# Shaping a minibinder against a PIN family toxin

Our target is the PIN family toxin of a Nocardioidaceae toxin-antitoxin system: MKTYERVLLDTHAYISLVSDPDRLSPTAYEAVIDIDTEVFVSAASLWEISTKTRLSRLLGGDTLAATFEDRTRLHVLERLPMDFNHSRLAGELDWDHRDPFDRMLAAQSMLENLPLVTKDSRLRAYESIHTIW

We start from this 68-residue minibinder: SKKFVVMQALAYLRKMSKDEKFIIFIVGEEEKKISIKEAIEIIEKIKKDPEKYPFSVRNGKKGLSSRV

The predicted pose of the binder on its target:
């Protein structure tokens, strides 16, 4: 059984955790359930939620966006801001995946040394990051 | 949903049960010393309907509070 000191949630994992934690895989659950583990959620996830809500591609997204601060506080999640180094790396990644949110999450995972909790096959296939699912 | 917070509390209590038998459980403003086994039973009830019961984690990563 592997334990982690710090992890980063992708957007889907964040939504699962705050809305329906039974959707977490057993491995993802074990990575986030310990109260001593620091669980981070990126500003990129709020950007993604807000974007997909505006595009009518995320059911319940308006509530998720409006309550983001309250939900992170309730679940004792650390909010991870985006910075210049994150932004530079996200743009420069040698990776043909075009999704800017995934590229930002990958960049933050690398630069902040945060294993990324994600079920997304493209993120899990990217060899430069450590993923959990 | 408060379900994850309740699940996390259960995981913590089960981890503690290896070294402790009792915990301070806060009901309203009142502190009660109860067995960890009893605390787990209470939190399992909260887990079934987490929106019905007030429940919180005190002091950030530790502490439990509920009205059951």

The site is a hydrophobic patch of helices and loops with acidic edges, and the binder lays its first helix across it. Binder Phe4 sits among target Leu17, Pro21, Val32, Ile33 and His75. Beside it, Val5 rests on target Leu74 and His75, and Met7 on target Pro21 and Tyr29. At the edges, binder Lys3 pairs with target Asp22, and binder Lys15 with target Asp34 and Asp36.

All structures here are models, and the effects on binding are estimates that no experiment has checked. We compare each mutant with the parent, the best design so far, and carry its replacements forward only if the prediction improves.

## 1. F4M + Q8F + K61F + K62T

With F4M + Q8F + K61F + K62T, computed binding goes down. The binder's helix gives up the Phe4 ring and gains bulk at position 8, while its loop loses the lysine that pairs with target Glu38. Binder Lys62 has no regular partner to lose. The mutant cannot be placed reliably on the target, and we cannot single out a cause.

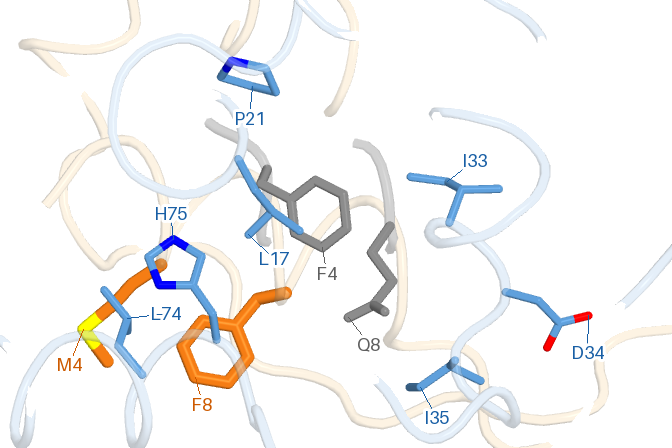
F4M and Q8F on the parent's pose near target Leu17, Pro21, Ile33 and Ile35, with old side chains gray, new ones orange and target residues blue. Dashes in these pictures mark polar contacts in a single prediction; the text goes by what most predictions agree on, which may be fewer bonds.

## 2. Q8E

Q8E is predicted to bind worse. In the parent, Gln8 reaches from the first helix to target Ile33 and Ile35; with glutamate, no clear binding mode emerges. A negative charge is probably unwelcome against these hydrophobic side chains, so near target Asp34.

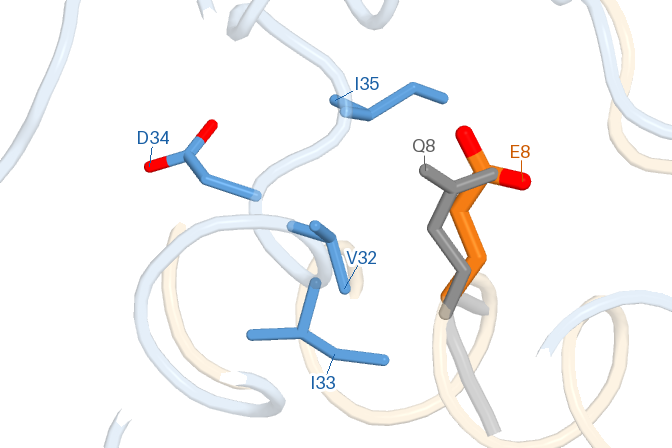
Q8E on the parent's pose, beside target Val32, Ile33, Asp34 and Ile35.

## 3. Q8K

Q8K, the opposite charge, gives a poorer predicted binder. The glutamine's contacts with target Ile33 and Ile35 give way to an uncertain placement. Positive charge alone is apparently not enough here, despite the acidic neighborhood.

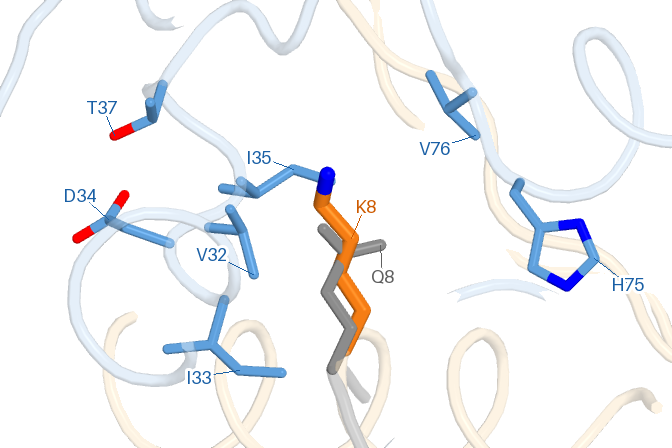
Q8K among target Val32, Ile33, Ile35 and His75.

## 4. K61L

K61L is predicted to be damaging. Leucine cannot keep the salt bridge from this binder loop to target Glu38, and the complex becomes poorly defined. The cost could come from the lost pairing or from putting a greasy side chain beside an acidic edge.

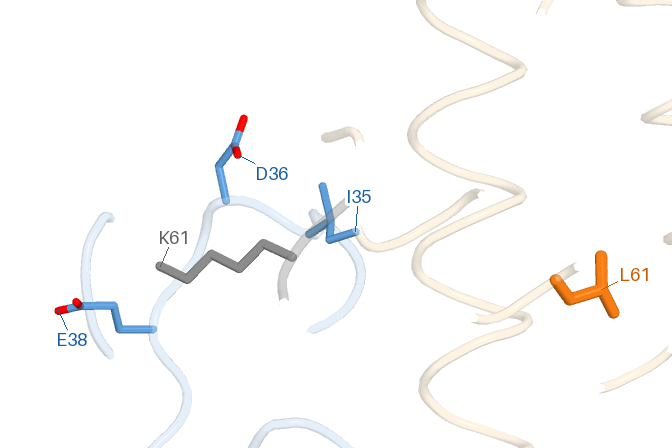
K61L on the parent's pose, near target Ile35, Asp36 and Glu38.

## 5. S1M

S1M lowers computed binding. At the binder's tip, the backbone of Ser1 hydrogen-bonds to target Val18 and His75. Methionine could in principle do the same, yet the mutant has no dependable fit. Perhaps this close approach leaves little room for a longer side chain.

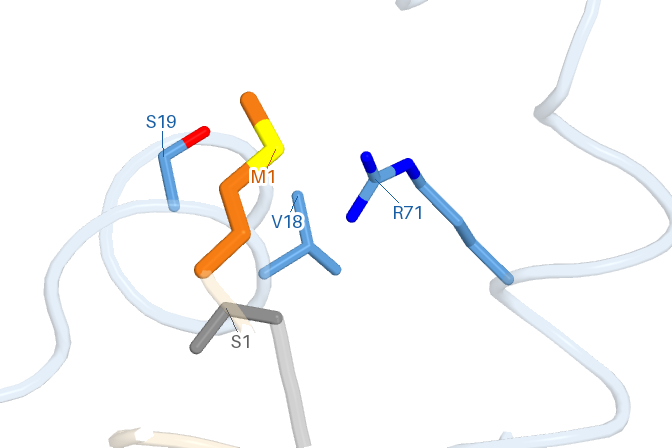
S1M beside target Val18, Ser19 and Arg71.

## 6. K2W

The K2W mutant is predicted to bind worse. Binder Lys2, just ahead of the helix, only grazes target Leu74, and with tryptophan the docking is uncertain. So faint a contact does not explain the drop.

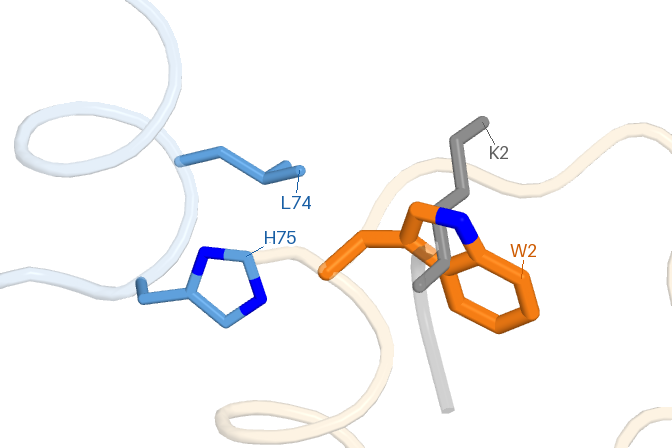
K2W on the parent's pose, near target Leu74 and His75.

## 7. Y12W

With Y12W, computed binding goes up sharply. Both the old ring and the new lean from the first helix onto target Ile35. Elsewhere, binder Lys62 now meets Ile35 too, while binder Val5 eases away from target His75. The broader indole may cover the isoleucine better and shift how the binder sits. This mutant becomes the parent.

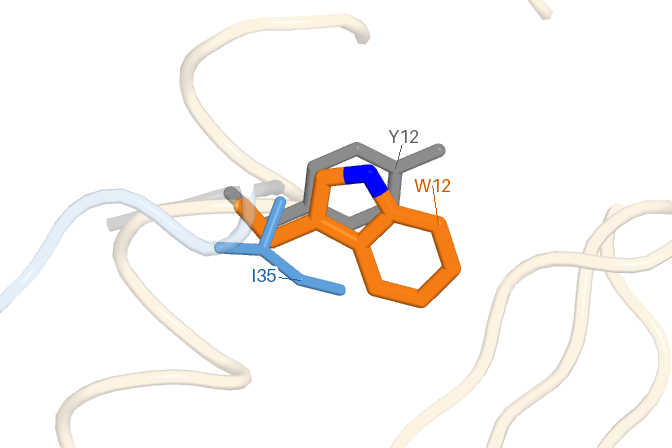
Y12W beside target Ile35.

## 8. L64W

L64W gives a much poorer predicted binder. Leu64, on the binder's fourth strand, lies against target Ile35, and with tryptophan there is no convincing arrangement of the partners. With binder Trp12 and Lys62 already around that isoleucine, another large ring may crowd it.

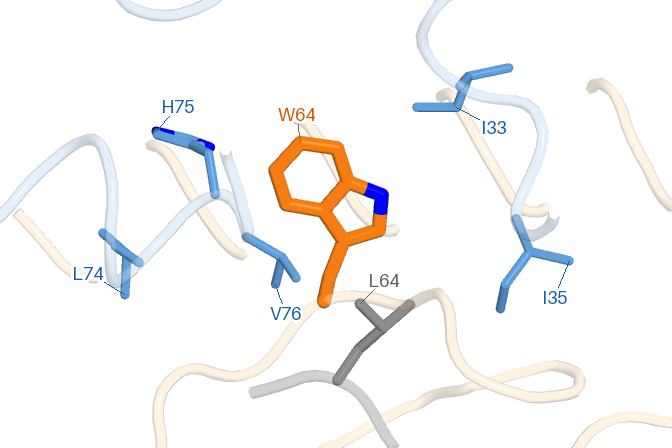
L64W near target Ile33, Ile35, Leu74 and His75.

## 9. K61G

K61G is predicted to be tolerated, with essentially no change. In this parent, Lys61 no longer holds target Glu38, and glycine finds no lasting partner either. That probably makes the side chain dispensable, so notice that a residue's role can shift with its background. We keep the parent and its lysine.

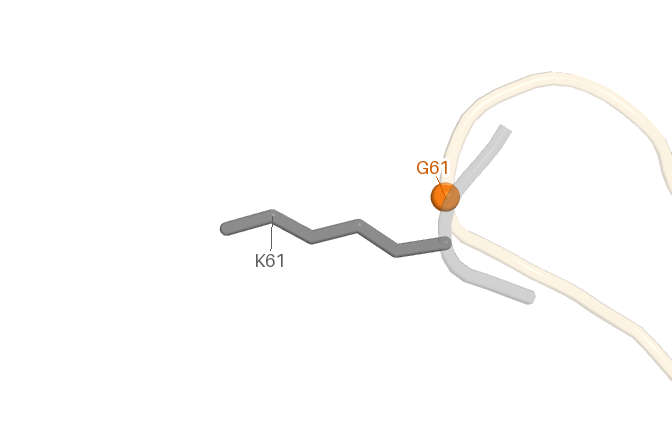
K61G, with no target residue close enough to draw.

## 10. F4Y

F4Y is predicted to be highly damaging. Binder Phe4 nestles among target Leu17, Pro21, Val32, Ile33 and His75, and adding just a hydroxyl leaves the binding mode unresolved. The likely reason is that this mostly nonpolar pocket offers the hydroxyl neither room nor a good hydrogen bond.

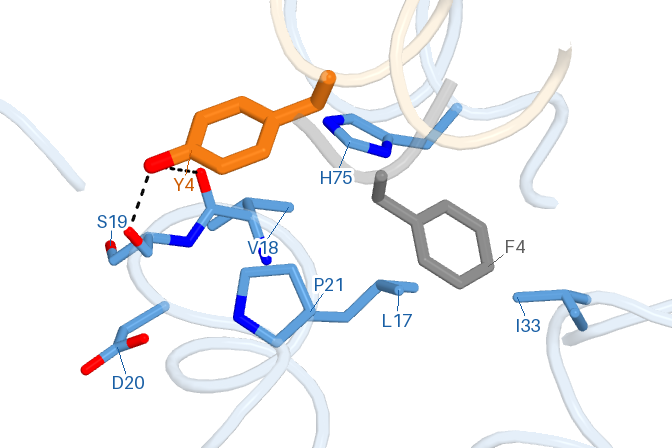
F4Y among target Leu17, Pro21, Ile33 and His75.

## 11. F4Y + V5F + A11E + K62R

For F4Y + V5F + A11E + K62R, computed binding falls steeply. In the parent, Val5 brushes target Leu74 and His75, Ala11 brushes target Ile33, and Lys62 engages target Ile35 and Asp36. The mutant's contacts are too uncertain to read. F4Y could account for the loss, as we just saw, so we learn little about its companions.

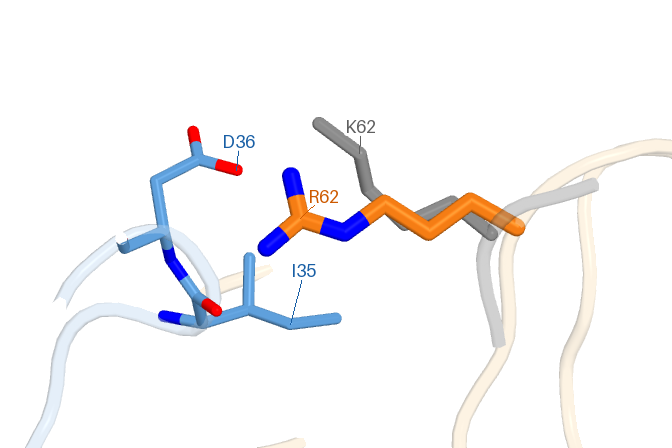
K62R on the parent's pose, beside target Ile35 and Asp36.

## 12. F4N + Q8R + K62R + L64Y

F4N + Q8R + K62R + L64Y is predicted to bind far worse. A small polar amide replaces the binder's pocket-filling ring, while the other replacements alter side chains touching target Ile33, Ile35 and Asp36. No trustworthy complex results. Losing Phe4 is a plausible cause, though nothing here isolates it.

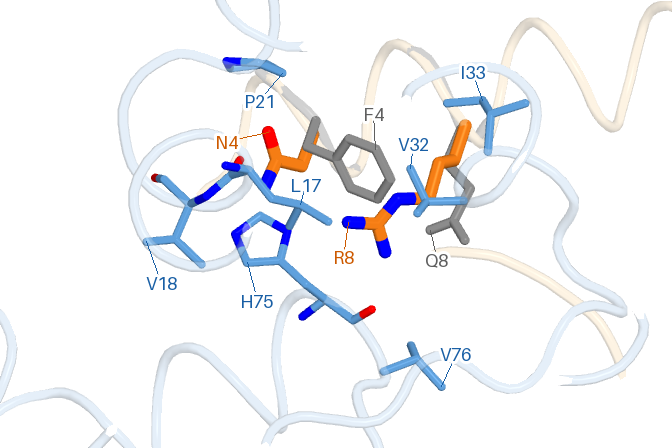
Q8R and F4N on the parent's pose, near target Leu17, Pro21, Val32, Ile33 and His75.

## 13. Q8R + G63N + L64I + S66F

Q8R + G63N + L64I + S66F is predicted to bind better. Where the parent's Gln8 simply rests on target Ile33, Arg8 lies along Ile33 and Ile35 and hydrogen-bonds to the target backbone at Val32 and His75.

Binder Phe66, in the terminal loop, also reaches target Ile35, as binder positions 12, 62, 63 and 64 let go of it. Lys62 loses its salt bridge to target Asp36 as well. We cannot divide the credit from this mutant alone, and all four replacements enter the new parent.

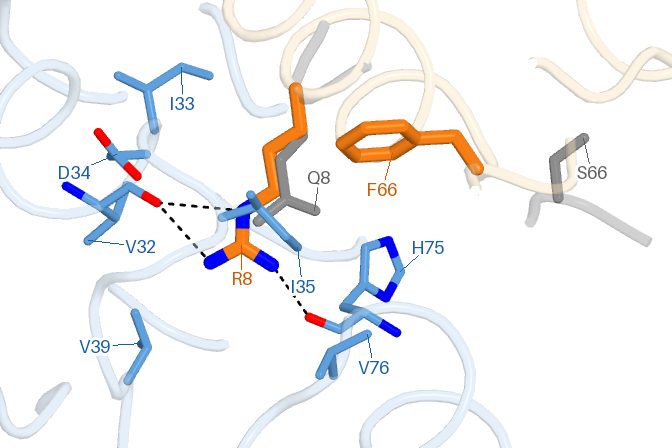
Q8R and S66F around target Val32, Ile33, Ile35 and His75.

## 14. R8Q

The reversal R8Q sends computed binding far down. Glutamine keeps a hydrogen bond to the backbone of target His75, but loses the bond to Val32 and the contact with Ile33 and Ile35. Binder Trp12 returns to Ile35 without making up the difference.

This isolates the value of Arg8. Its long stem seems to cover the hydrophobic surface while its branched head bridges backbone carbonyls, a combination that neither glutamine nor lysine appears to match.

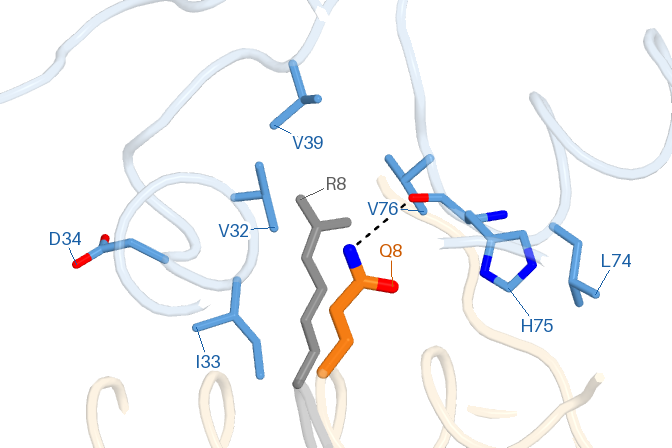
R8Q among target Val32, Ile33, Asp34 and His75.

## 15. V5H

V5H makes a far poorer predicted binder. Histidine preserves this helix position's contact with target Leu74 and adds a hydrogen bond to its backbone, while binder Arg8 gains a bond to the backbone of target Asp34. These contacts do not explain the loss, and they warn us against judging a design by added hydrogen bonds.

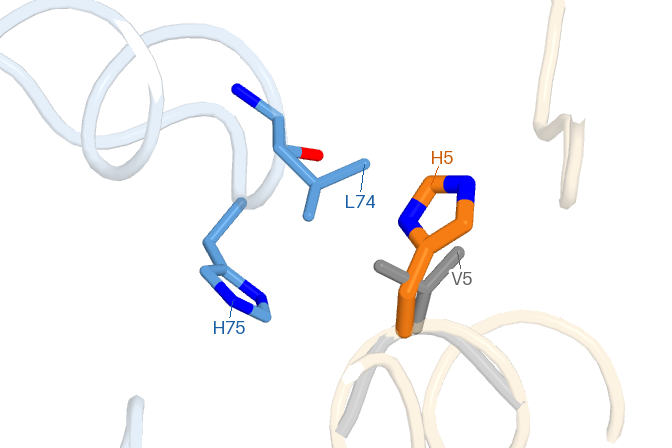
V5H beside target Leu74 and His75.

## 16. R8E

R8E is predicted to be severely damaging. Glutamate cannot donate arginine's hydrogen bonds to the backbone of target Val32 and His75, and the binder has no settled position in the model. Carbonyl oxygens and nearby acidic residues would be expected to repel a carboxylate.

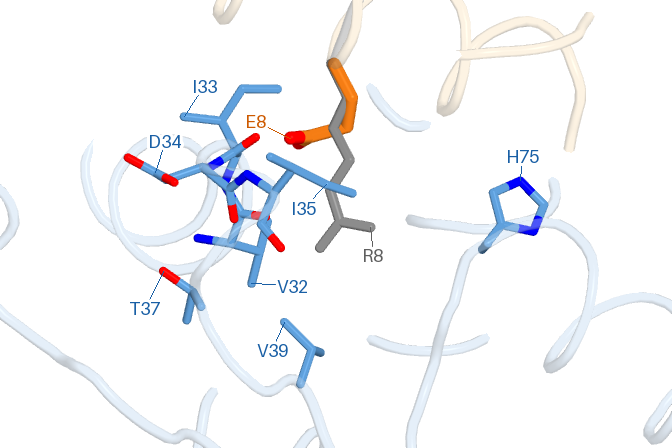
R8E on the parent's pose, near target Val32, Ile33, Asp34 and His75.

## 17. K15N

With K15N, computed binding drops a long way. Lys15, farther along the binder's first helix, forms a salt bridge with target Asp34, whereas the shorter, neutral asparagine makes no persistent contact. That charge pair probably secures this end of the helix.

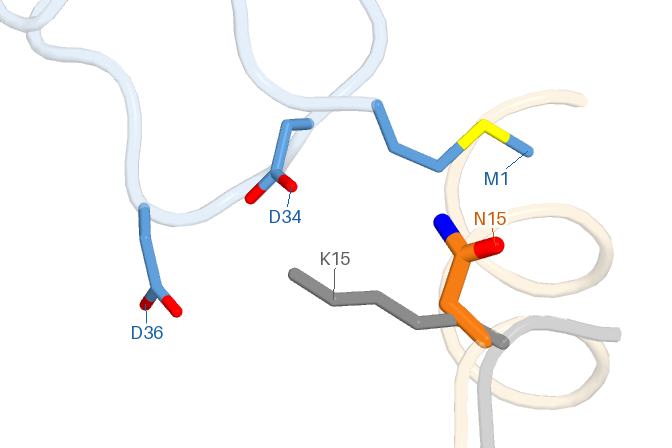
K15N near target Met1, Asp34 and Asp36.

## 18. F66S

The reversal F66S is predicted to be advantageous. The ring leaves target Ile35, and serine only skims target Leu74. In exchange, binder Ile64 settles onto Ile35, binder Lys62 regains target Asp36, and binder Ser1 meets target Ser19. The phenylalanine may have been obstructing a better fit, even though it arrived in a favorable group. This mutant becomes the parent.

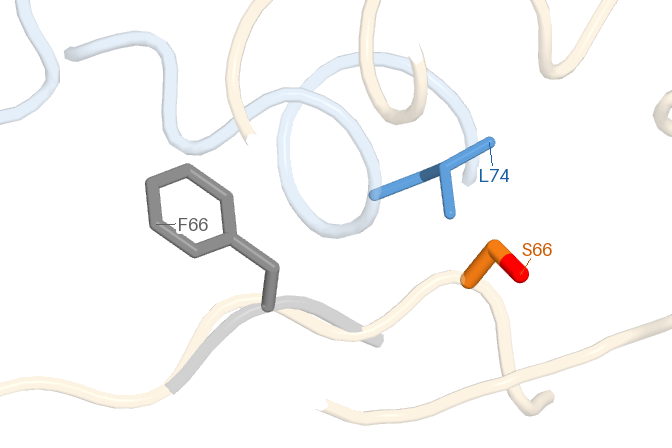
F66S near target Leu74, with the previous binder laid onto the new pose.

## 19. K3H + M7Y + R8Y + K15R

K3H + M7Y + R8Y + K15R is predicted to bind much worse. Every replacement alters a working residue of the binder's helix: Lys3 pairs with target Asp22, Met7 covers target Pro21 and Tyr29, Arg8 bonds to the target backbone, and Lys15 pairs with target Asp34. The mutant cannot be docked with any certainty. Removing Arg8 is a strong suspect, but the others may contribute.

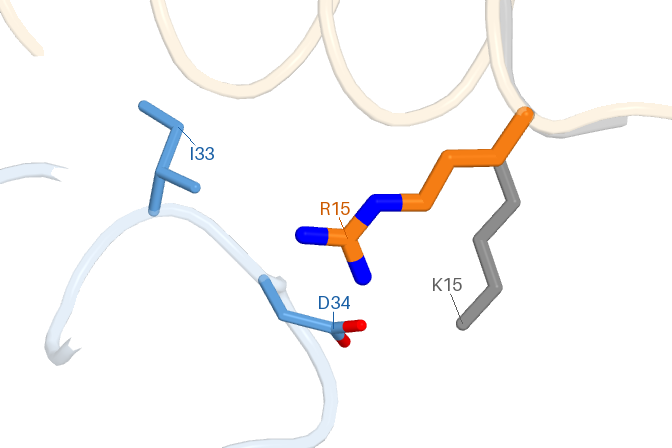
K15R on the parent's pose, beside target Ile33 and Asp34.

## What this target wants from a binder

The best design is mutant 18, which carries Q8R + Y12W + G63N + L64I relative to the start. Its interface is confidently modeled, and it is predicted to bind far better than the starting design.

Here is its sequence: SKKFVVMRALAWLRKMSKDEKFIIFIVGEEEKKISIKEAIEIIEKIKKDPEKYPFSVRNGKKNISSRV

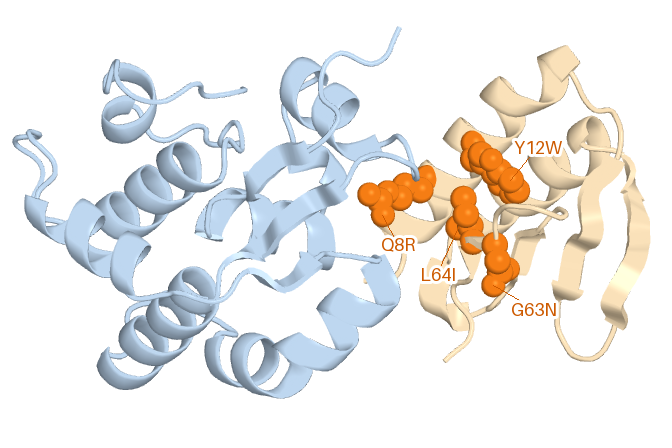
The final complex, with the target pale blue, the binder pale orange and side chains that differ from the start as orange spheres.

The predictions favor an interface carried by the binder's first helix. They call for phenylalanine at position 4, in the pocket of target Leu17, Pro21, Val32 and Ile33, and arginine at 8, covering target Ile33 and Ile35 while bonding to the backbone of Val32 and His75. Binder Ser1, Val5 and Met7 complete that surface, and Ile64 meets target Ile35 from the strand. Tryptophan at 12 brings a large predicted gain, although it has no steady target contact in the final model. G63N and L64I are never tested alone.

Around the edge, the favored design sets binder Lys3, Lys15 and Lys62 opposite target Asp22, Asp34 and Asp36, with the clearest evidence for Lys15.

On the binder, the predictions argue against a hydroxyl on the ring at 4, histidine at 5, glutamate, lysine or glutamine at 8, and a short neutral residue at 15. They also disfavor leucine at 61 and bulky hydrophobic replacements at 1, 2, 64 and 66.